Side-chain replacements in a nanobody designed against YncA

The starting design was a 119-residue nanobody (VHH), set against a helix and neighbouring loops of the N-acyltransferase YncA from Rhodobacterales.

Target sequence: MIRPATPDDAPALSAIWNRVIRETTSIFNATERSEAEIAEITLSGDPFFVWDESGVKGMARWFPFRGTDGYRHTVEHTILLAPGLQGRGVGQAMMQRLFETAREADKHVMVACVTAENTAGIAFHERMGFVRTGTMPEVGRKFGRWLDLAILQKRL

Starting nanobody: QVQLVESGGGLVQAGGSLRLSCGASGTTRIFHLQGWYRQASGKQRELVASISIDGRAVYADSVKGRFTISRDNAKNTVYLQMNSLKPEDTAVYYCKAKRYIGGAAYYYWGQGTQVTVSS

Backbone model:
Amino acid sequence: MIRPATPDDAPALSAIWNRVIRETTSIFNATERSEAEIAEITLSGDPFFVWDESGVKGMARWFPFRGTDGYRHTVEHTILLAPGLQGRGVGQAMMQRLFETAREADKHVMVACVTAENTAGIAFHERMGFVRTGTMPEVGRKFGRWLDLAILQKRL
Amino acid sequence: QVQLVESGGGLVQAGGSLRLSCGASGTTRIFHLQGWYRQASGKQRELVASISIDGRAVYADSVKGRFTISRDNAKNTVYLQMNSLKPEDTAVYYCKAKRYIGGAAYYYWGQGTQVTVSS
């Protein structure tokens, strides 16, 4: 079930978030986040939800795209699911919660930044109504190689 | 024109205590999140403690049980009580605050205050 994250979720969120950091290019940053940093993010005032199915199995959040007032109606998001949830509609349900809450907060655009090699992730976002607007070649570096970033957006 | 000003830093012997304060000038608005970060020489800045507007606090593992963060919304001030200080706590301590205005997030940092813990 989808519910707001709390600081008590930080150990479980750390496991999900840091596995993605260590093992994939879905996040270009290589430095893992501490449980304290994750707990702070749950308190930050940005919307932050978990998929709770006998424990936290996924997370999704949205936050300002850029921190100035001209962008105040534009947000970006992160969605991370533990393995084994694919094909069950969990990603769609979590994204719909992000859309609902962003619309309630008067947001106009949601941005997705997806590693270009994650073709399934790009396809997922396109099914959720995002449109690919560009690709930024070689803006990331991880595992000894250059990485491209796909930019998608959705009108809310 | 918002300024965060730290005070209470200084030199203290291991096992001692200090209380840091961070006042805000140039605004009467309450911050959604206030916190303390520190940077030791040659290291990256790290979170020490943060406290939300409703008083929920989080702490780095290295300071749990020794440090307490609190806030006084009426004075627009955040405090860090540091007990049982160790040489490893030596760093510049920075106050940070975050608030939302019209849906945009704004971040503010203080200039830092030096804390030195001698063995």

All structures here were predicted, and every effect came from a computed assessment of the interface, with nothing measured. Residues are numbered sequentially along each chain, without an antibody numbering scheme.

The nanobody used both framework and CDR residues. Its Tyr37 and Ser50 hydrogen-bonded to target Glu40, while its Leu33, Leu47 and Val58 packed around the same glutamate. Ser52 and Arg56 of CDR2 rested on target Leu43. In CDR3, Lys98 and Tyr100 engaged the target from Ser44 to Asp46, and the backbone of Gly103 hydrogen-bonded to target Lys107. Each mutant was compared with the baseline, meaning the best design up to that point.

The first replacement, serine 52 to alanine, seemed to help predicted binding. This CDR2 residue lay against target Leu43 both before and after. Removing the hydroxyl left a small nonpolar side chain, plausibly a better neighbour for leucine, since a hydroxyl is costly to bury without a partner. Ala52 entered the baseline.

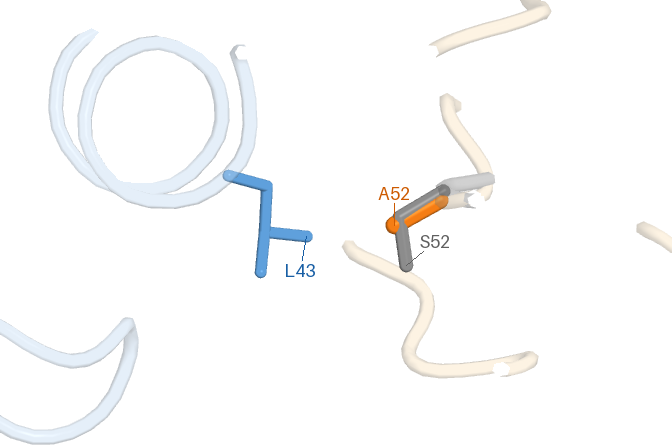
Serine 52 to alanine beside target Leu43, with the old side chain in gray, the new one in orange and the target in blue. These views use one predicted model apiece and draw its polar contacts as dashes; the text follows the consensus of the predictions, so the two can differ.

Once alanine 104 was changed to leucine, the nanobody was predicted to bind about as before. In CDR3, the alanine had only grazed target Asp69 and Arg72, whereas the leucine packed against both and against Gly67 and Thr68. The added contact brought no clear benefit, and the baseline kept its alanine.

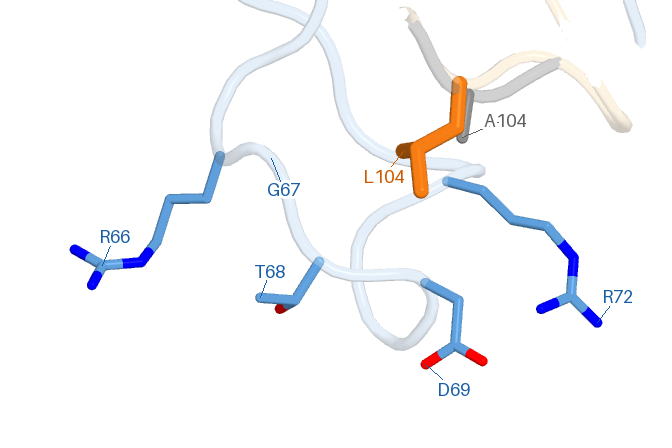
Alanine 104 to leucine, with target Arg66, Gly67, Thr68, Asp69 and Arg72.

Changing lysine 98 to leucine together with tyrosine 100 to arginine raised the predicted affinity. Lys98 had made a salt bridge with target Asp46 and a hydrogen bond to the backbone of target Ser44. Arg100 took over both roles, replacing the tyrosine's hydrogen bonds to Asp46 and keeping its packing against target Gly45. Leu98 now rested on Ser44, and binder Lys96 gained a salt bridge with target Glu40. Having positive partners for both acidic residues may explain the gain, though neither replacement could be credited alone. Both were carried forward.

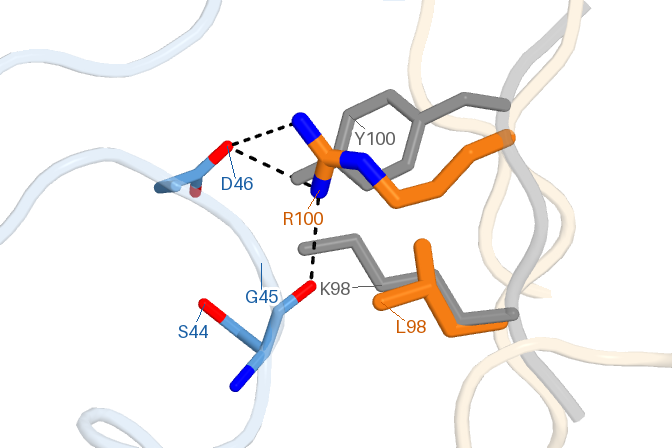
Lysine 98 to leucine and tyrosine 100 to arginine, with target Ser44, Gly45 and Asp46.

With tyrosine 106 changed to phenylalanine, affinity was expected to stay put. This CDR3 tyrosine had only brushed target Gly67, Thr68 and Asp69, and the phenylalanine brushed Gly67 alone, suggesting that the hydroxyl contributed little. Elsewhere, binder Asp61 came close to the similarly charged target Glu35. The replacement was not kept.

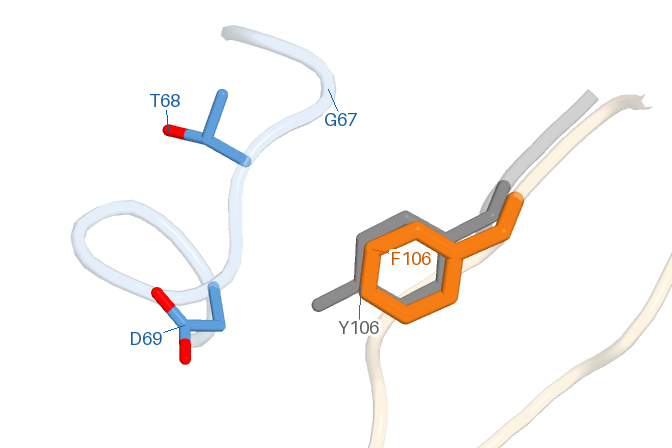
Tyrosine 106 to phenylalanine, with target Gly67, Thr68 and Asp69.

When the nanobody took on tyrosine 107 to tryptophan, its modelled engagement with the target was preserved. The tyrosine, also in CDR3, had made glancing contact with target Ser44, and the larger ring found no steady partner. There was apparently little to lose here, and the baseline stood.

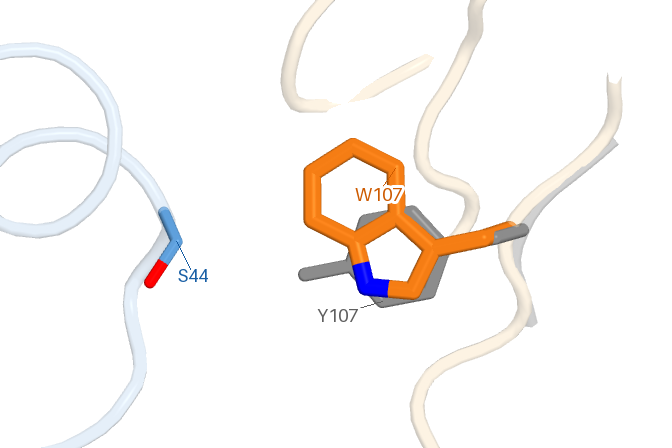
Tyrosine 107 to tryptophan, with target Ser44.

Alanine 104 to leucine, tried again on the current baseline, appeared to help predicted binding. Where the alanine had scarcely reached target Arg72, the leucine lay against Thr68, Asp69 and Arg72, presumably using the carbon portions of these polar residues. Binder Val58 also gained contact with target Pro7. Since the earlier attempt, only positions 98 and 100 had changed, so their replacements may have positioned CDR3 to make better use of the leucine. The value of a side chain thus depended on the sequence around it. Leu104 joined the baseline.

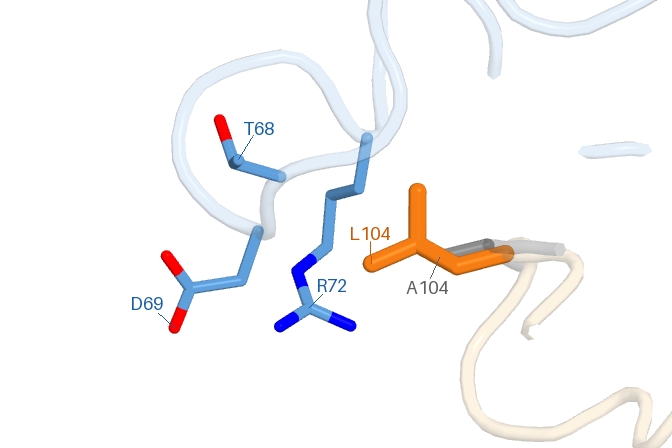
Alanine 104 to leucine, with target Thr68, Asp69 and Arg72.

Once glycine 103 was changed to arginine, the nanobody was predicted to bind far more loosely. The glycine had lightly touched target Arg72 and Lys107, and the arginine packed against target Ala105 and Lys107. The losses lay elsewhere: His32 of CDR1 lost its hydrogen bond to the backbone of target Gly45, and binder Ala52 and Val58 parted from target Leu43 and Pro7, respectively. A bulky residue in this part of CDR3 may have shifted the whole nanobody. Gly103 stayed.

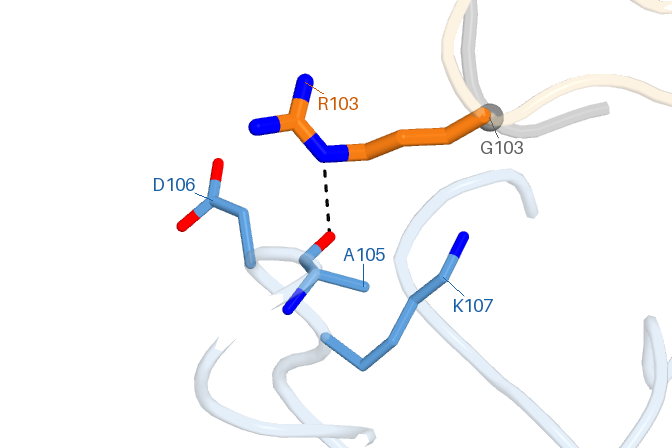
Glycine 103 to arginine, with target Ala105, Asp106 and Lys107.

Leucine 98 to phenylalanine, paired with arginine 100 to leucine, sharply lowered the computed affinity. The mutant could not be placed reliably on the target, so its contacts were unknown. Leucine could not supply the arginine's salt bridge to target Asp46 or a side-chain hydrogen bond to target Ser44, and phenylalanine may have crowded Ser44. Either could have mattered, and neither was kept.

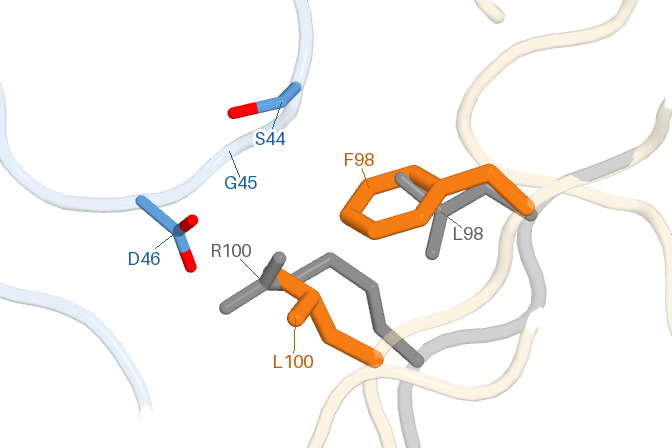
Leucine 98 to phenylalanine and arginine 100 to leucine, laid onto the baseline's pose beside target Ser44, Gly45 and Asp46.

With glycine 103 changed to valine, affinity was expected to fall steeply. The valine packed against target Lys107, but binder His32 lost both its hydrogen bond and its packing with target Gly45, and binder Val58 again left target Pro7. Because a neutral residue failed much as arginine had, charge alone was an unlikely cause. More probably, the loop needed glycine's small size or unusual backbone freedom. The baseline was unchanged.

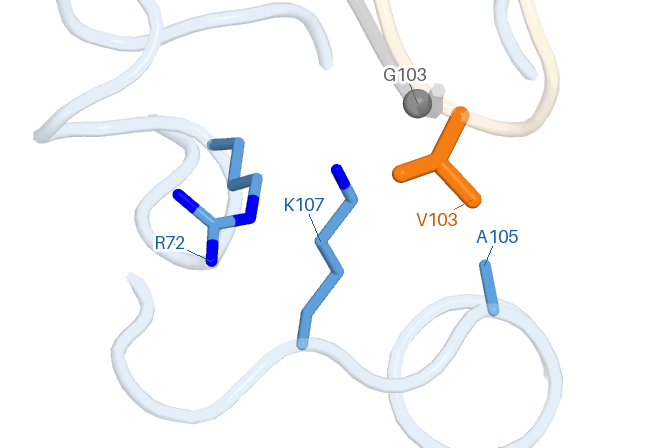
Glycine 103 to valine, with target Arg72, Ala105 and Lys107.

When CDR2 took on serine 50 to tyrosine and tyrosine 59 to isoleucine, predicted engagement was severely impaired. No trustworthy arrangement of the complex emerged. Ser50 had been packed against target Glu40 and hydrogen-bonded to it, while Tyr59 had only skimmed target Ala36. A large ring in the serine's place was therefore the likelier cause, although the replacements were not tested apart. Both were dropped.

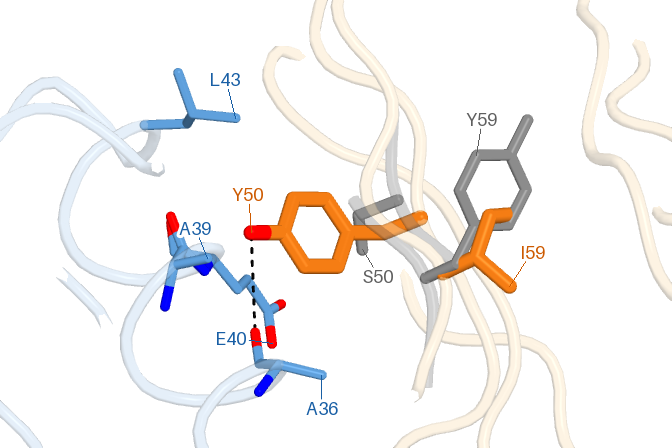
Serine 50 to tyrosine and tyrosine 59 to isoleucine, laid onto the baseline's pose beside target Ala36, Ala39, Glu40 and Leu43.

Arginine 56 to glutamine seemed neutral for predicted binding. Both side chains leaned on target Leu43, which suggested that this CDR2 contact depended on the carbon stem they share and had little need of a positive charge. The baseline retained Arg56.

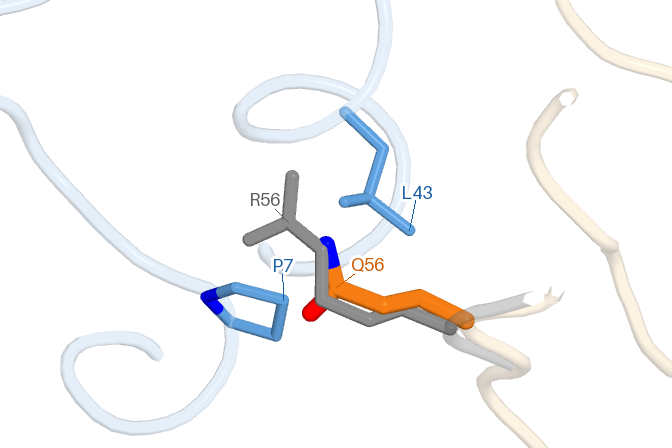
Arginine 56 to glutamine, with target Pro7 and Leu43.

Once leucine 33 to valine and lysine 96 to proline were both in place, the nanobody was predicted to bind much more weakly. Its position on the target became uncertain. Both original residues had met target Glu40, Leu33 of CDR1 through packing and Lys96 of CDR3 through a salt bridge. Valine has a shorter reach, and proline removes the charge and could distort the base of CDR3. Their effects could not be separated, and the pair was discarded.

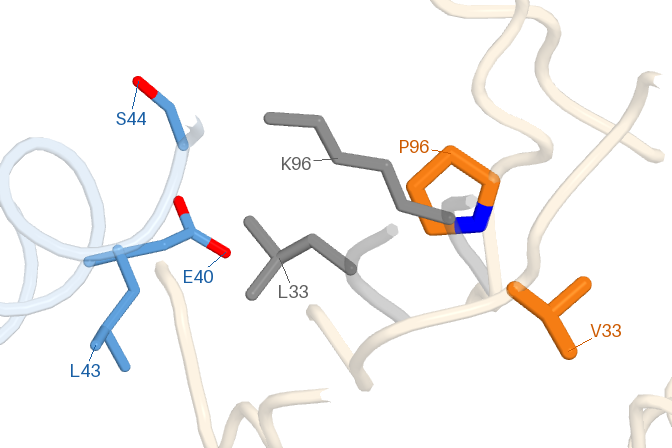
Leucine 33 to valine and lysine 96 to proline, laid onto the baseline's pose beside target Glu40, Leu43 and Ser44.

Changing arginine 100 to isoleucine and alanine 105 to isoleucine greatly lowered the modelled affinity. This mutant also lacked a dependable placement. Binder Ala105 had made only faint contact with target Pro64, whereas Arg100 had held target Ser44, Gly45 and Asp46. Both mutants that made position 100 aliphatic had thus fared badly, pointing to the arginine's polar contacts, though each carried another replacement that could share the blame. Neither isoleucine was kept.

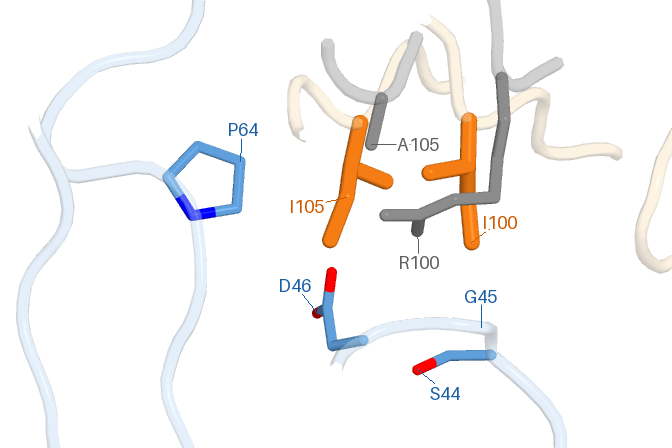
Arginine 100 to isoleucine and alanine 105 to isoleucine, laid onto the baseline's pose beside target Ser44, Gly45, Asp46 and Pro64.

With glycine 102 changed to arginine, affinity was expected to remain about level. The glycine's backbone hydrogen bond to target Arg72 gave way to a light touch, while binder Tyr37 gained packing against target Glu40, perhaps in compensation. Unlike its CDR3 neighbour at 103, this position tolerated a large side chain, but the baseline kept Gly102.

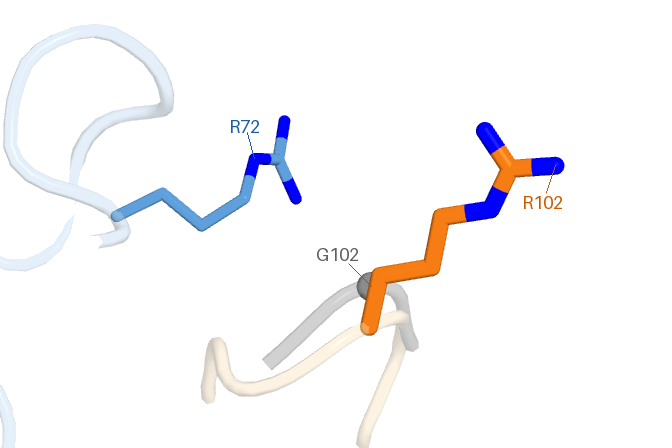
Glycine 102 to arginine, with target Arg72.

When the nanobody took on alanine 57 to threonine and isoleucine 101 to leucine, its predicted engagement was essentially preserved. Neither position, in CDR2 and CDR3 respectively, held steady contact with the target before or after. Binder Val58 traded target Pro7 and Glu40 for Ala36, so losing the Pro7 contact was not always costly. Neither replacement was carried forward.

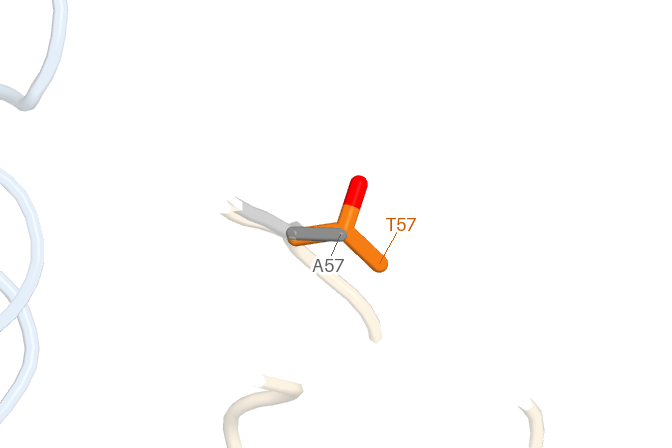
Alanine 57 to threonine, with no target residue near enough to be drawn.

The best design overall combined serine 52 to alanine, lysine 98 to leucine, tyrosine 100 to arginine and alanine 104 to leucine. It was predicted to bind far better than the starting nanobody, and its interface was modelled with confidence.

Final nanobody: QVQLVESGGGLVQAGGSLRLSCGASGTTRIFHLQGWYRQASGKQRELVASIAIDGRAVYADSVKGRFTISRDNAKNTVYLQMNSLKPEDTAVYYCKALRRIGGLAYYYWGQGTQVTVSS

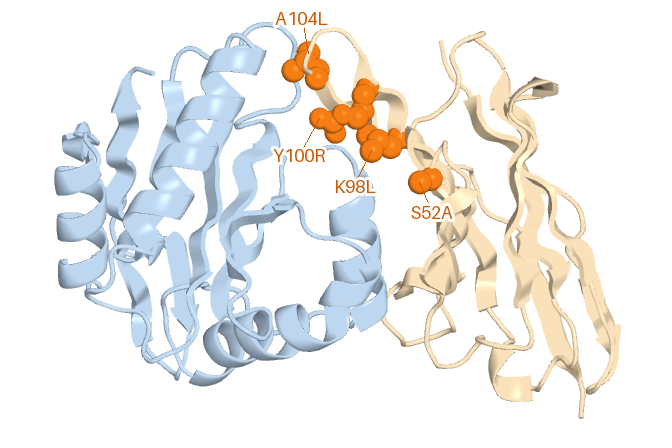
The whole final complex, with the target in pale blue, the nanobody in pale orange and the side chains that differ from the start as orange spheres.

The predictions favoured a binder that met the target's Glu40 and Asp46 with positive charges, supplied by Lys96 and Arg100. Around Glu40, the favoured design also placed the hydroxyls of Tyr37 and Ser50 and the nonpolar side chains of Leu33, Leu47 and Val58, while its His32 hydrogen-bonded to the target backbone from Leu43 to Gly45. Nonpolar packing completed the fit: a small alanine at 52 against target Leu43, a leucine at 98 against target Ser44 and, with Leu98 and Arg100 present, a leucine at 104 against target Thr68, Asp69 and Arg72.

The predictions argued for keeping glycine at binder position 103. On the less direct evidence of paired replacements, they also argued against a bulky residue at 50, an aliphatic one at 100, and disturbing Leu33 and Lys96 together. The replacements tried at 56, 57, 101, 102, 106 and 107 were tolerated but offered no clear predicted gain.